User: The target is an ArsR/SmtB family transcription factor from Alphaproteobacteria: MQSGATGPAILDALGDPIRRLIYQRLSRRPSNVTNLAKGVPVSRSAVSHHLRVLRDALLVDVEVEGRHRVYSLRREGLEPLQGWIAEIGAARAAASGGRT

The starting nanobody, numbered sequentially, is: QVQLVESGGGPVEAGGSLRLSCAASGRFFSSYFLAWFRQAPGKEREFLSVLAWGSGRTSIADSVKGRFTMSRDPAKITVYLQMNGLKPEDTAVYYCAAEPLSDNDDLSDENAYSDWGQGTQVTVSS

Reply: All structures and outcomes here are model predictions, untested by experiment.

User: Is the Ala52Asn variant a weaker or stronger partner for the target?

Reply: Stronger, the model predicts. The starting nanobody has no reliable placement, whereas Asn52 in CDR2 hydrogen-bonds to the target's Glu63 and Val62 backbone. Its amide plausibly anchors this strand as alanine's methyl cannot. This becomes the working design.

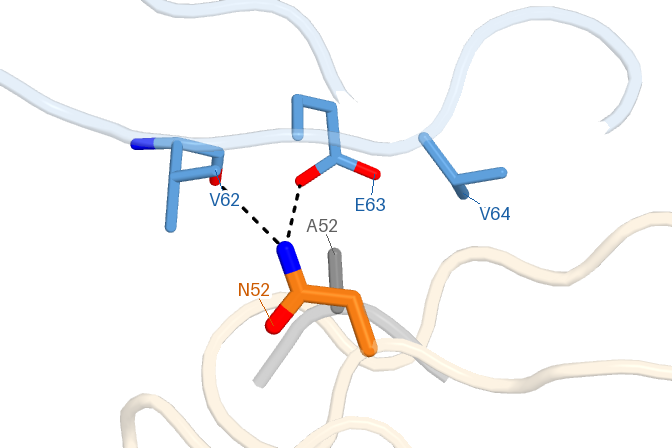
Ala52Asn beside target Val62, Glu63 and Val64, with the old side chain gray, the new orange and target residues blue. These views use one predicted model apiece and draw its polar contacts as dashes; the description keeps to bonds found in a majority of the models.

User: Do Ser31Asp and Ser59Gly together raise, lower or preserve binding?

Reply: They raise predicted binding, and both are kept. In CDR1, Asp31 adds a salt bridge to serine's contact with target Arg55. In CDR2, Gly59 gives up a hydrogen bond to the target's Gly66 backbone. The charge pairing may help, but neither swap is isolated.

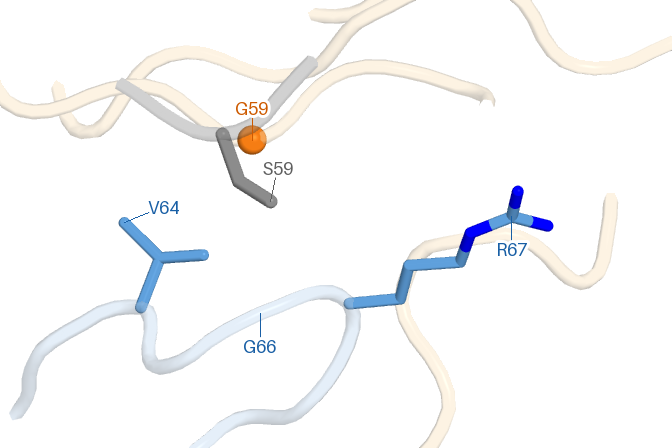
Ser59Gly with target Val64, Gly66 and Arg67.

User: Is binding diminished by Ser108Lys?

Reply: Yes, sharply in the prediction, so serine stays. Ser108 in CDR3 rests against target Arg67; with lysine, no dependable pose emerges. A long, positive side chain probably sits badly beside arginine.

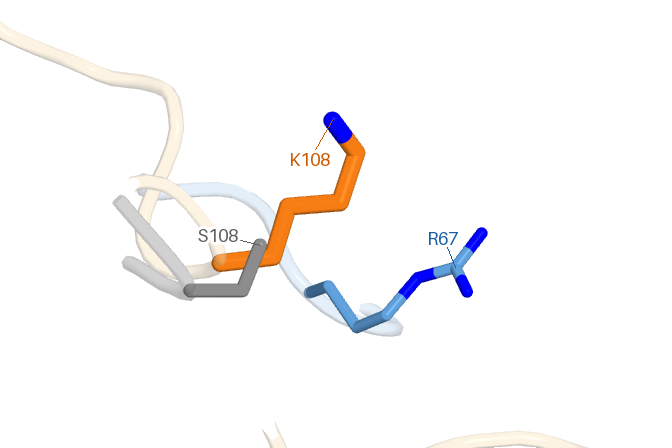
Ser108Lys with target Arg67.

User: Does Asp31Asn favour binding or disfavour it?

Reply: It disfavours modelled binding and is dropped. Asparagine still touches target Arg55 but loses the salt bridge, suggesting that charge helps in this setting.

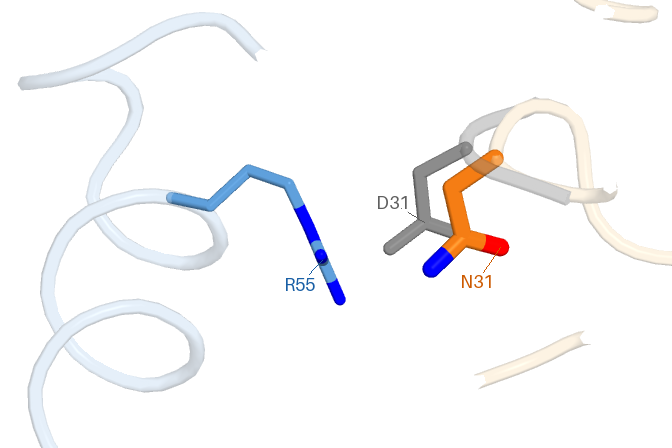
Asp31Asn with target Arg55.

User: What follows from Phe29Ser with Tyr32His?

Reply: Improvement, as predicted, and both join the working design. Neither CDR1 position touches the target steadily, before or after, so any effect is presumably indirect. The binder's CDR3 shifts: the Pro100 and Leu101 backbones now hydrogen-bond to target Arg69, while Leu101 leaves target Arg52 and Arg55.

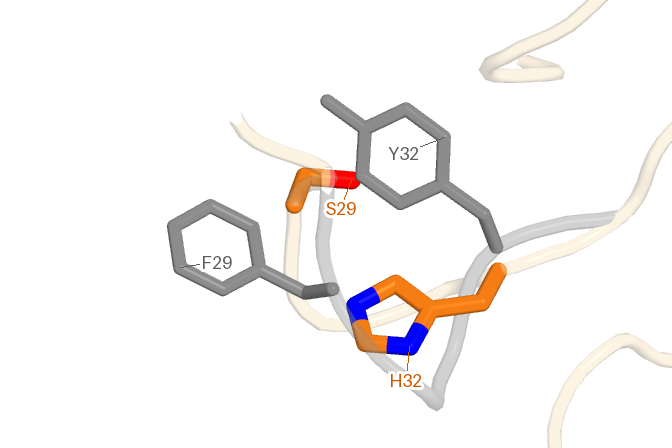
Phe29Ser and Tyr32His, with the old binder laid onto the new pose and no target residue close enough to draw.

User: Does Pro100Asn give the target a stronger partner than the working design?

Reply: Yes, a stronger predicted partner, so it carries forward. This CDR3 position trades a backbone hydrogen bond to target Arg69 for backbone and side-chain bonds to target Arg52. Binder Glu99 also gains a salt bridge with Arg69. Replacing the rigid proline may let the loop settle differently.

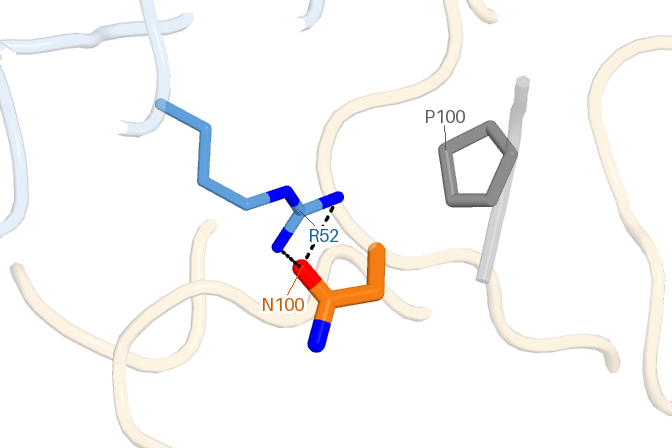
Pro100Asn with target Arg52, the old binder laid onto the new pose.

User: Is the variant with Gly59Glu and Leu107Phe weaker or stronger?

Reply: Weaker, by prediction, and both are discarded. Glu59 hydrogen-bonds to the target's Gly66 backbone, and Phe107 in CDR3 keeps leucine's contacts with target Val64, His68 and Arg69. However, binder Asn100 loses its bonds to target Arg52, so the added bulk may displace the loop.

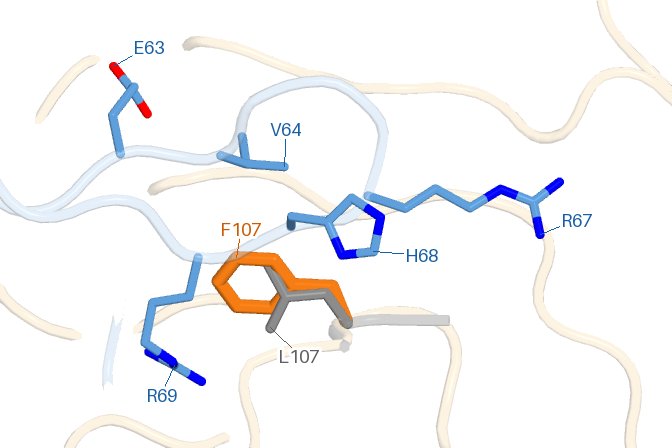
Leu107Phe with target Val64, Arg67, His68 and Arg69.

User: Consider Glu99Met with Ser102Gly. Is binding raised, lowered or preserved?

Reply: Lowered, in the model, so neither stays. Methionine only grazes target Arg69, where glutamate forms a salt bridge. Gly102 replaces serine's hydrogen bond to Arg69 with backbone bonds to it and target Ser48. The lost charge pair could matter, though the swaps are not separated.

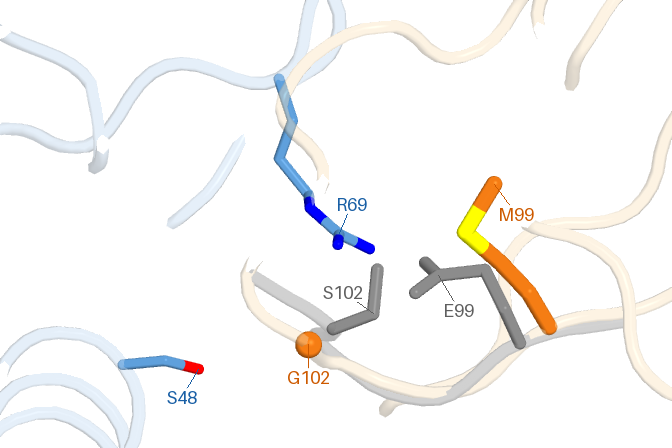
Glu99Met and Ser102Gly with target Ser48 and Arg69.

User: Is binding diminished by Phe33Leu with Asn52Leu?

Reply: Yes, predicted binding falls steeply, and both are dropped. Phe33 in CDR1 covers target Val62, Glu63, Val64 and Arg69, a patch the smaller leucine hardly reaches. Leu52 touches Val62 and Glu63 but cannot reproduce asparagine's hydrogen bonds. Either loss could be responsible.

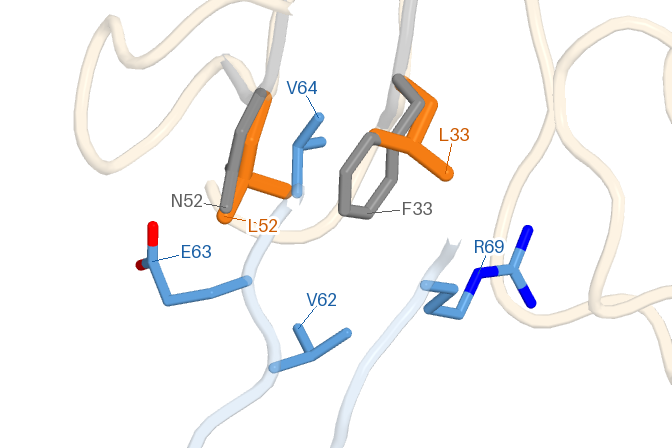
Phe33Leu and Asn52Leu with target Val62, Glu63, Val64 and Arg69.

User: Do Phe33Tyr and Asp105Ala favour binding or disfavour it?

Reply: They strongly disfavour it in the model, and neither is kept. Tyr33 only skims phenylalanine's patch. Asp105 in CDR3 hydrogen-bonds to target Val33 and Thr34 and forms a salt bridge with target Arg44; alanine loses these. That network looks important, but tyrosine may share the blame.

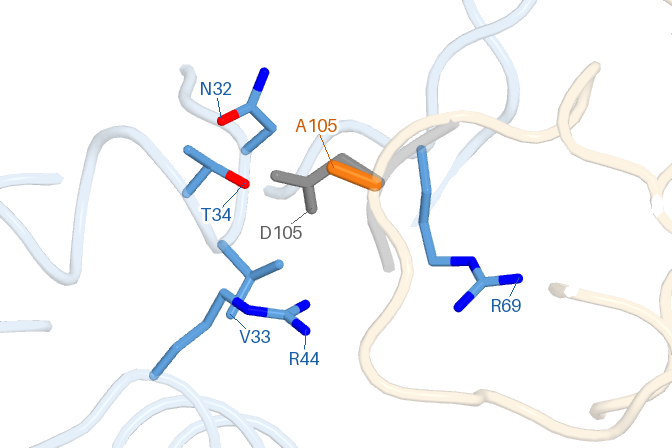
Asp105Ala with target Asn32, Val33, Thr34, Arg44 and Arg69.

User: What follows from Ser30Tyr with Leu101Gln?

Reply: Decline, as computed, so the working design stands. Position 30 in CDR1 makes only glancing contact either way. Leu101 lies against target Arg52 and Val62 and bonds through its backbone to target Ser48, while glutamine scarcely engages. That spot may prefer a nonpolar side chain.

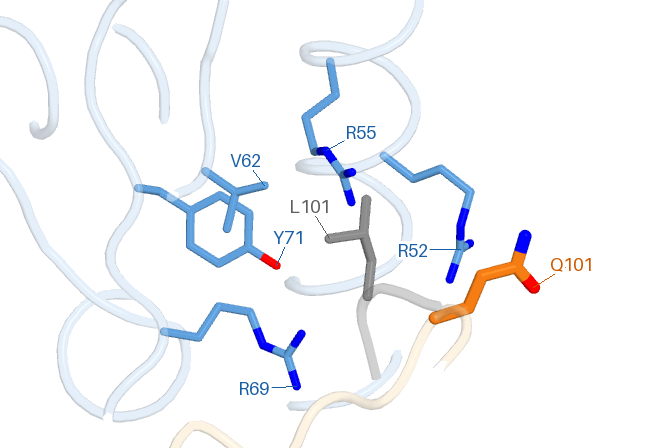
Leu101Gln with target Arg52, Arg55 and Val62.

User: Do Ser29Phe and Asp31Ser give a stronger partner?

Reply: No, a roughly equivalent one is predicted, and neither is adopted. Position 29 still makes no steady contact. Ser31 loses the salt bridge to target Arg55 but also removes a negative charge near target Asp56. These effects may offset each other, or Phe29 may compensate.

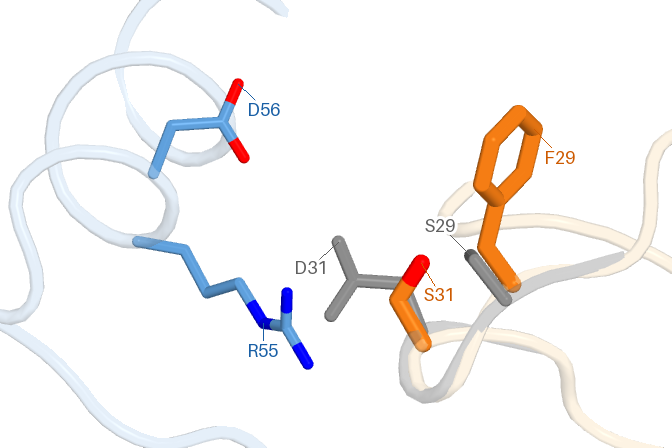
Ser29Phe and Asp31Ser with target Arg55 and Asp56.

User: Is the Leu107Tyr variant weaker or stronger?

Reply: Much weaker, the model says, so leucine stays. Leu107 nestles among target Val64, His68 and Arg69, pairing backbones with Arg67. Tyrosine leaves no trustworthy pose, perhaps because its large, hydroxyl-tipped ring fits poorly there.

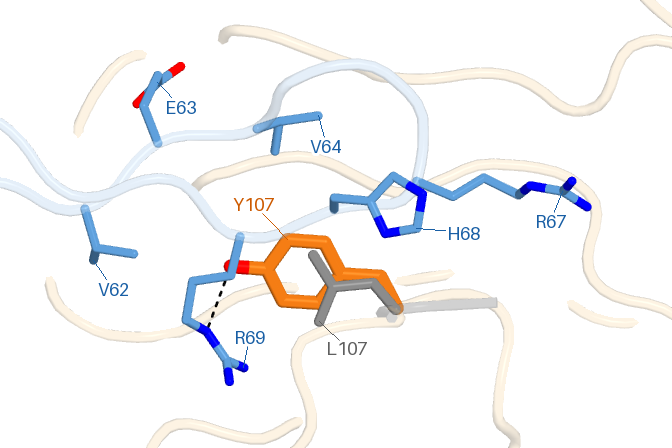
Leu107Tyr with target Val64, Arg67, His68 and Arg69.

User: Consider Asn52Lys. Does it raise, lower or preserve binding?

Reply: It greatly lowers predicted binding and is dropped. Lysine keeps the bond to the target's Val62 backbone and forms a salt bridge with Glu63. Yet binder Asn100 and Leu101 lose their hydrogen bonds to target Arg52 and Ser48, suggesting that the longer side chain disturbs CDR3's seating.

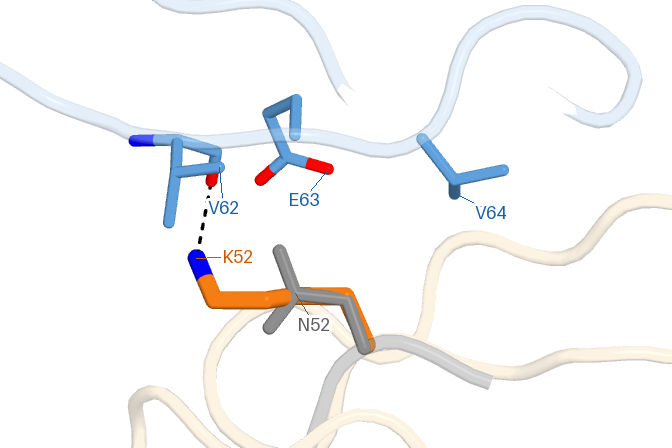
Asn52Lys with target Val62, Glu63 and Val64.

User: Is binding diminished by Asp105Gly with Leu107Tyr?

Reply: Yes, severely in the prediction, and neither stays. The binder cannot be placed reliably. Glycine removes the carboxylate that engages target Thr34 and Arg44, but Leu107Tyr alone already unsettles the pose, so glycine's share is unknown.

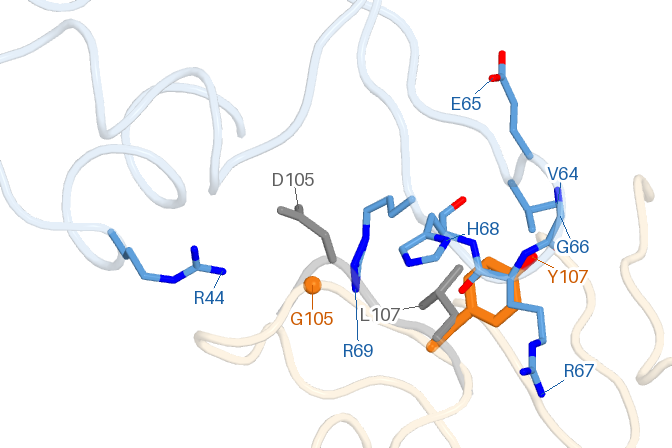
Asp105Gly and Leu107Tyr with target Arg44, Val64, His68 and Arg69, the variant laid onto the earlier design's pose.

User: Do Gly59Lys and Leu107Phe favour binding or disfavour it?

Reply: They heavily disfavour modelled binding and are discarded. No credible pose remains. Phe107 does retain a pose alongside Glu59, so lysine may be the added burden, bringing positive charge near the target's Gly66–Arg67 loop.

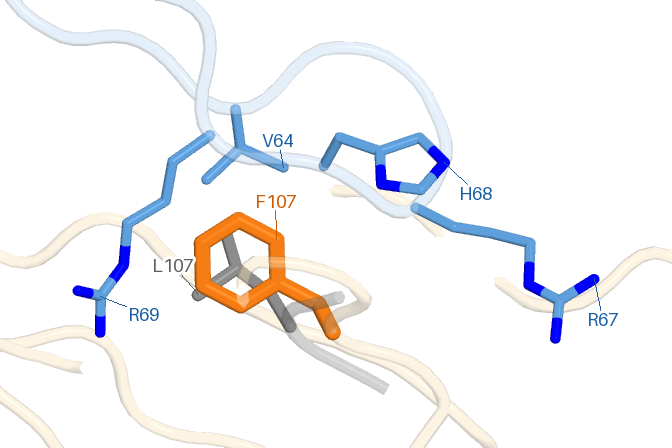
Leu107Phe with target Val64, Arg67, His68 and Arg69.

User: What follows from Ser102Trp?

Reply: Decline, the model predicts, so serine stays. Tryptophan trades the hydrogen bond to target Arg69 for broad contact, including target Leu51, Arg52, Val62 and Tyr71. It appears to crowd its neighbours: binder Leu101 leaves Val62, and binder Asn100 loses its side-chain bond to Arg52.

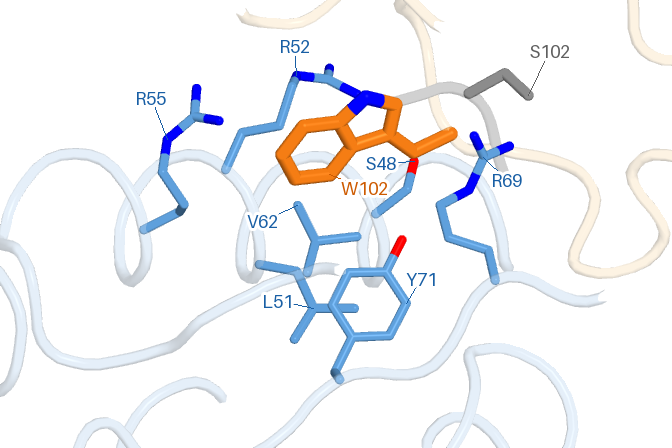
Ser102Trp with target Leu51, Arg52, Arg55, Val62, Arg69 and Tyr71.

User: Do Ser102Gln and Asn104Asp give a stronger partner?

Reply: No, a far weaker predicted one, and neither is kept. Gln102 loses serine's bond to target Arg69, and binder Leu101 loses its bond to target Ser48. Asp104 in CDR3 retains asparagine's backbone bond to Arg69. These contacts do not fully explain so large a drop.

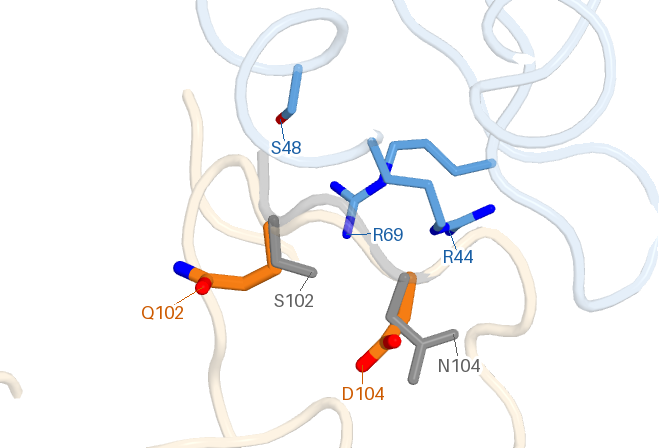
Ser102Gln and Asn104Asp with target Arg44, Ser48 and Arg69.

User: Which design is best overall?

Reply: The working design, carrying Phe29Ser, Ser31Asp, Tyr32His, Ala52Asn, Ser59Gly and Pro100Asn. It has a confidently modelled interface and is predicted to bind far better than the start: QVQLVESGGGPVEAGGSLRLSCAASGRFSSDHFLAWFRQAPGKEREFLSVLNWGSGRTGIADSVKGRFTMSRDPAKITVYLQMNGLKPEDTAVYYCAAENLSDNDDLSDENAYSDWGQGTQVTVSS

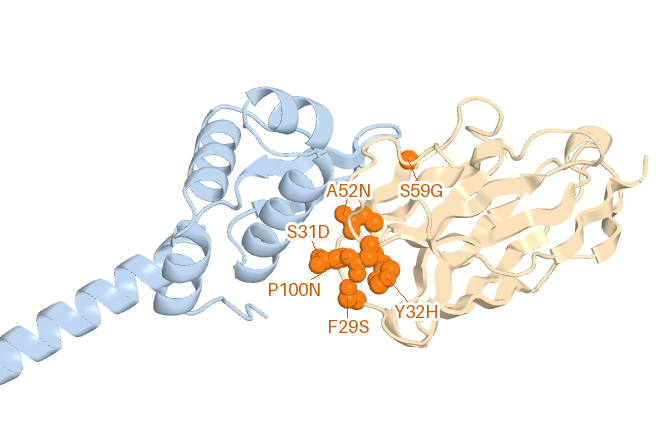
The final complex, target pale blue and binder pale orange, with side chains that differ from the start as orange spheres.

User: What does this target want from a binder?

Reply: The predictions favour a polar, acidic CDR3 against its arginine-rich face: Asp105 at target Thr34 and Arg44, Glu99 and a small Ser102 at target Arg69, and Asn100 at target Arg52. Binder Leu101, Leu107 and Phe33 supply nonpolar contact around target Val62 and Val64, while the compact amide of binder Asn52 bonds to that strand. The evidence for positions 33, 99, 101 and 105 comes from paired swaps, and the benefit of binder Asp31 appears to depend on context.

The predictions argue against lysine at binder positions 52 and 108, and probably 59, and against bulky rings at 102 and 107. An added contact seems a poor trade when it costs CDR3 its hydrogen bonds.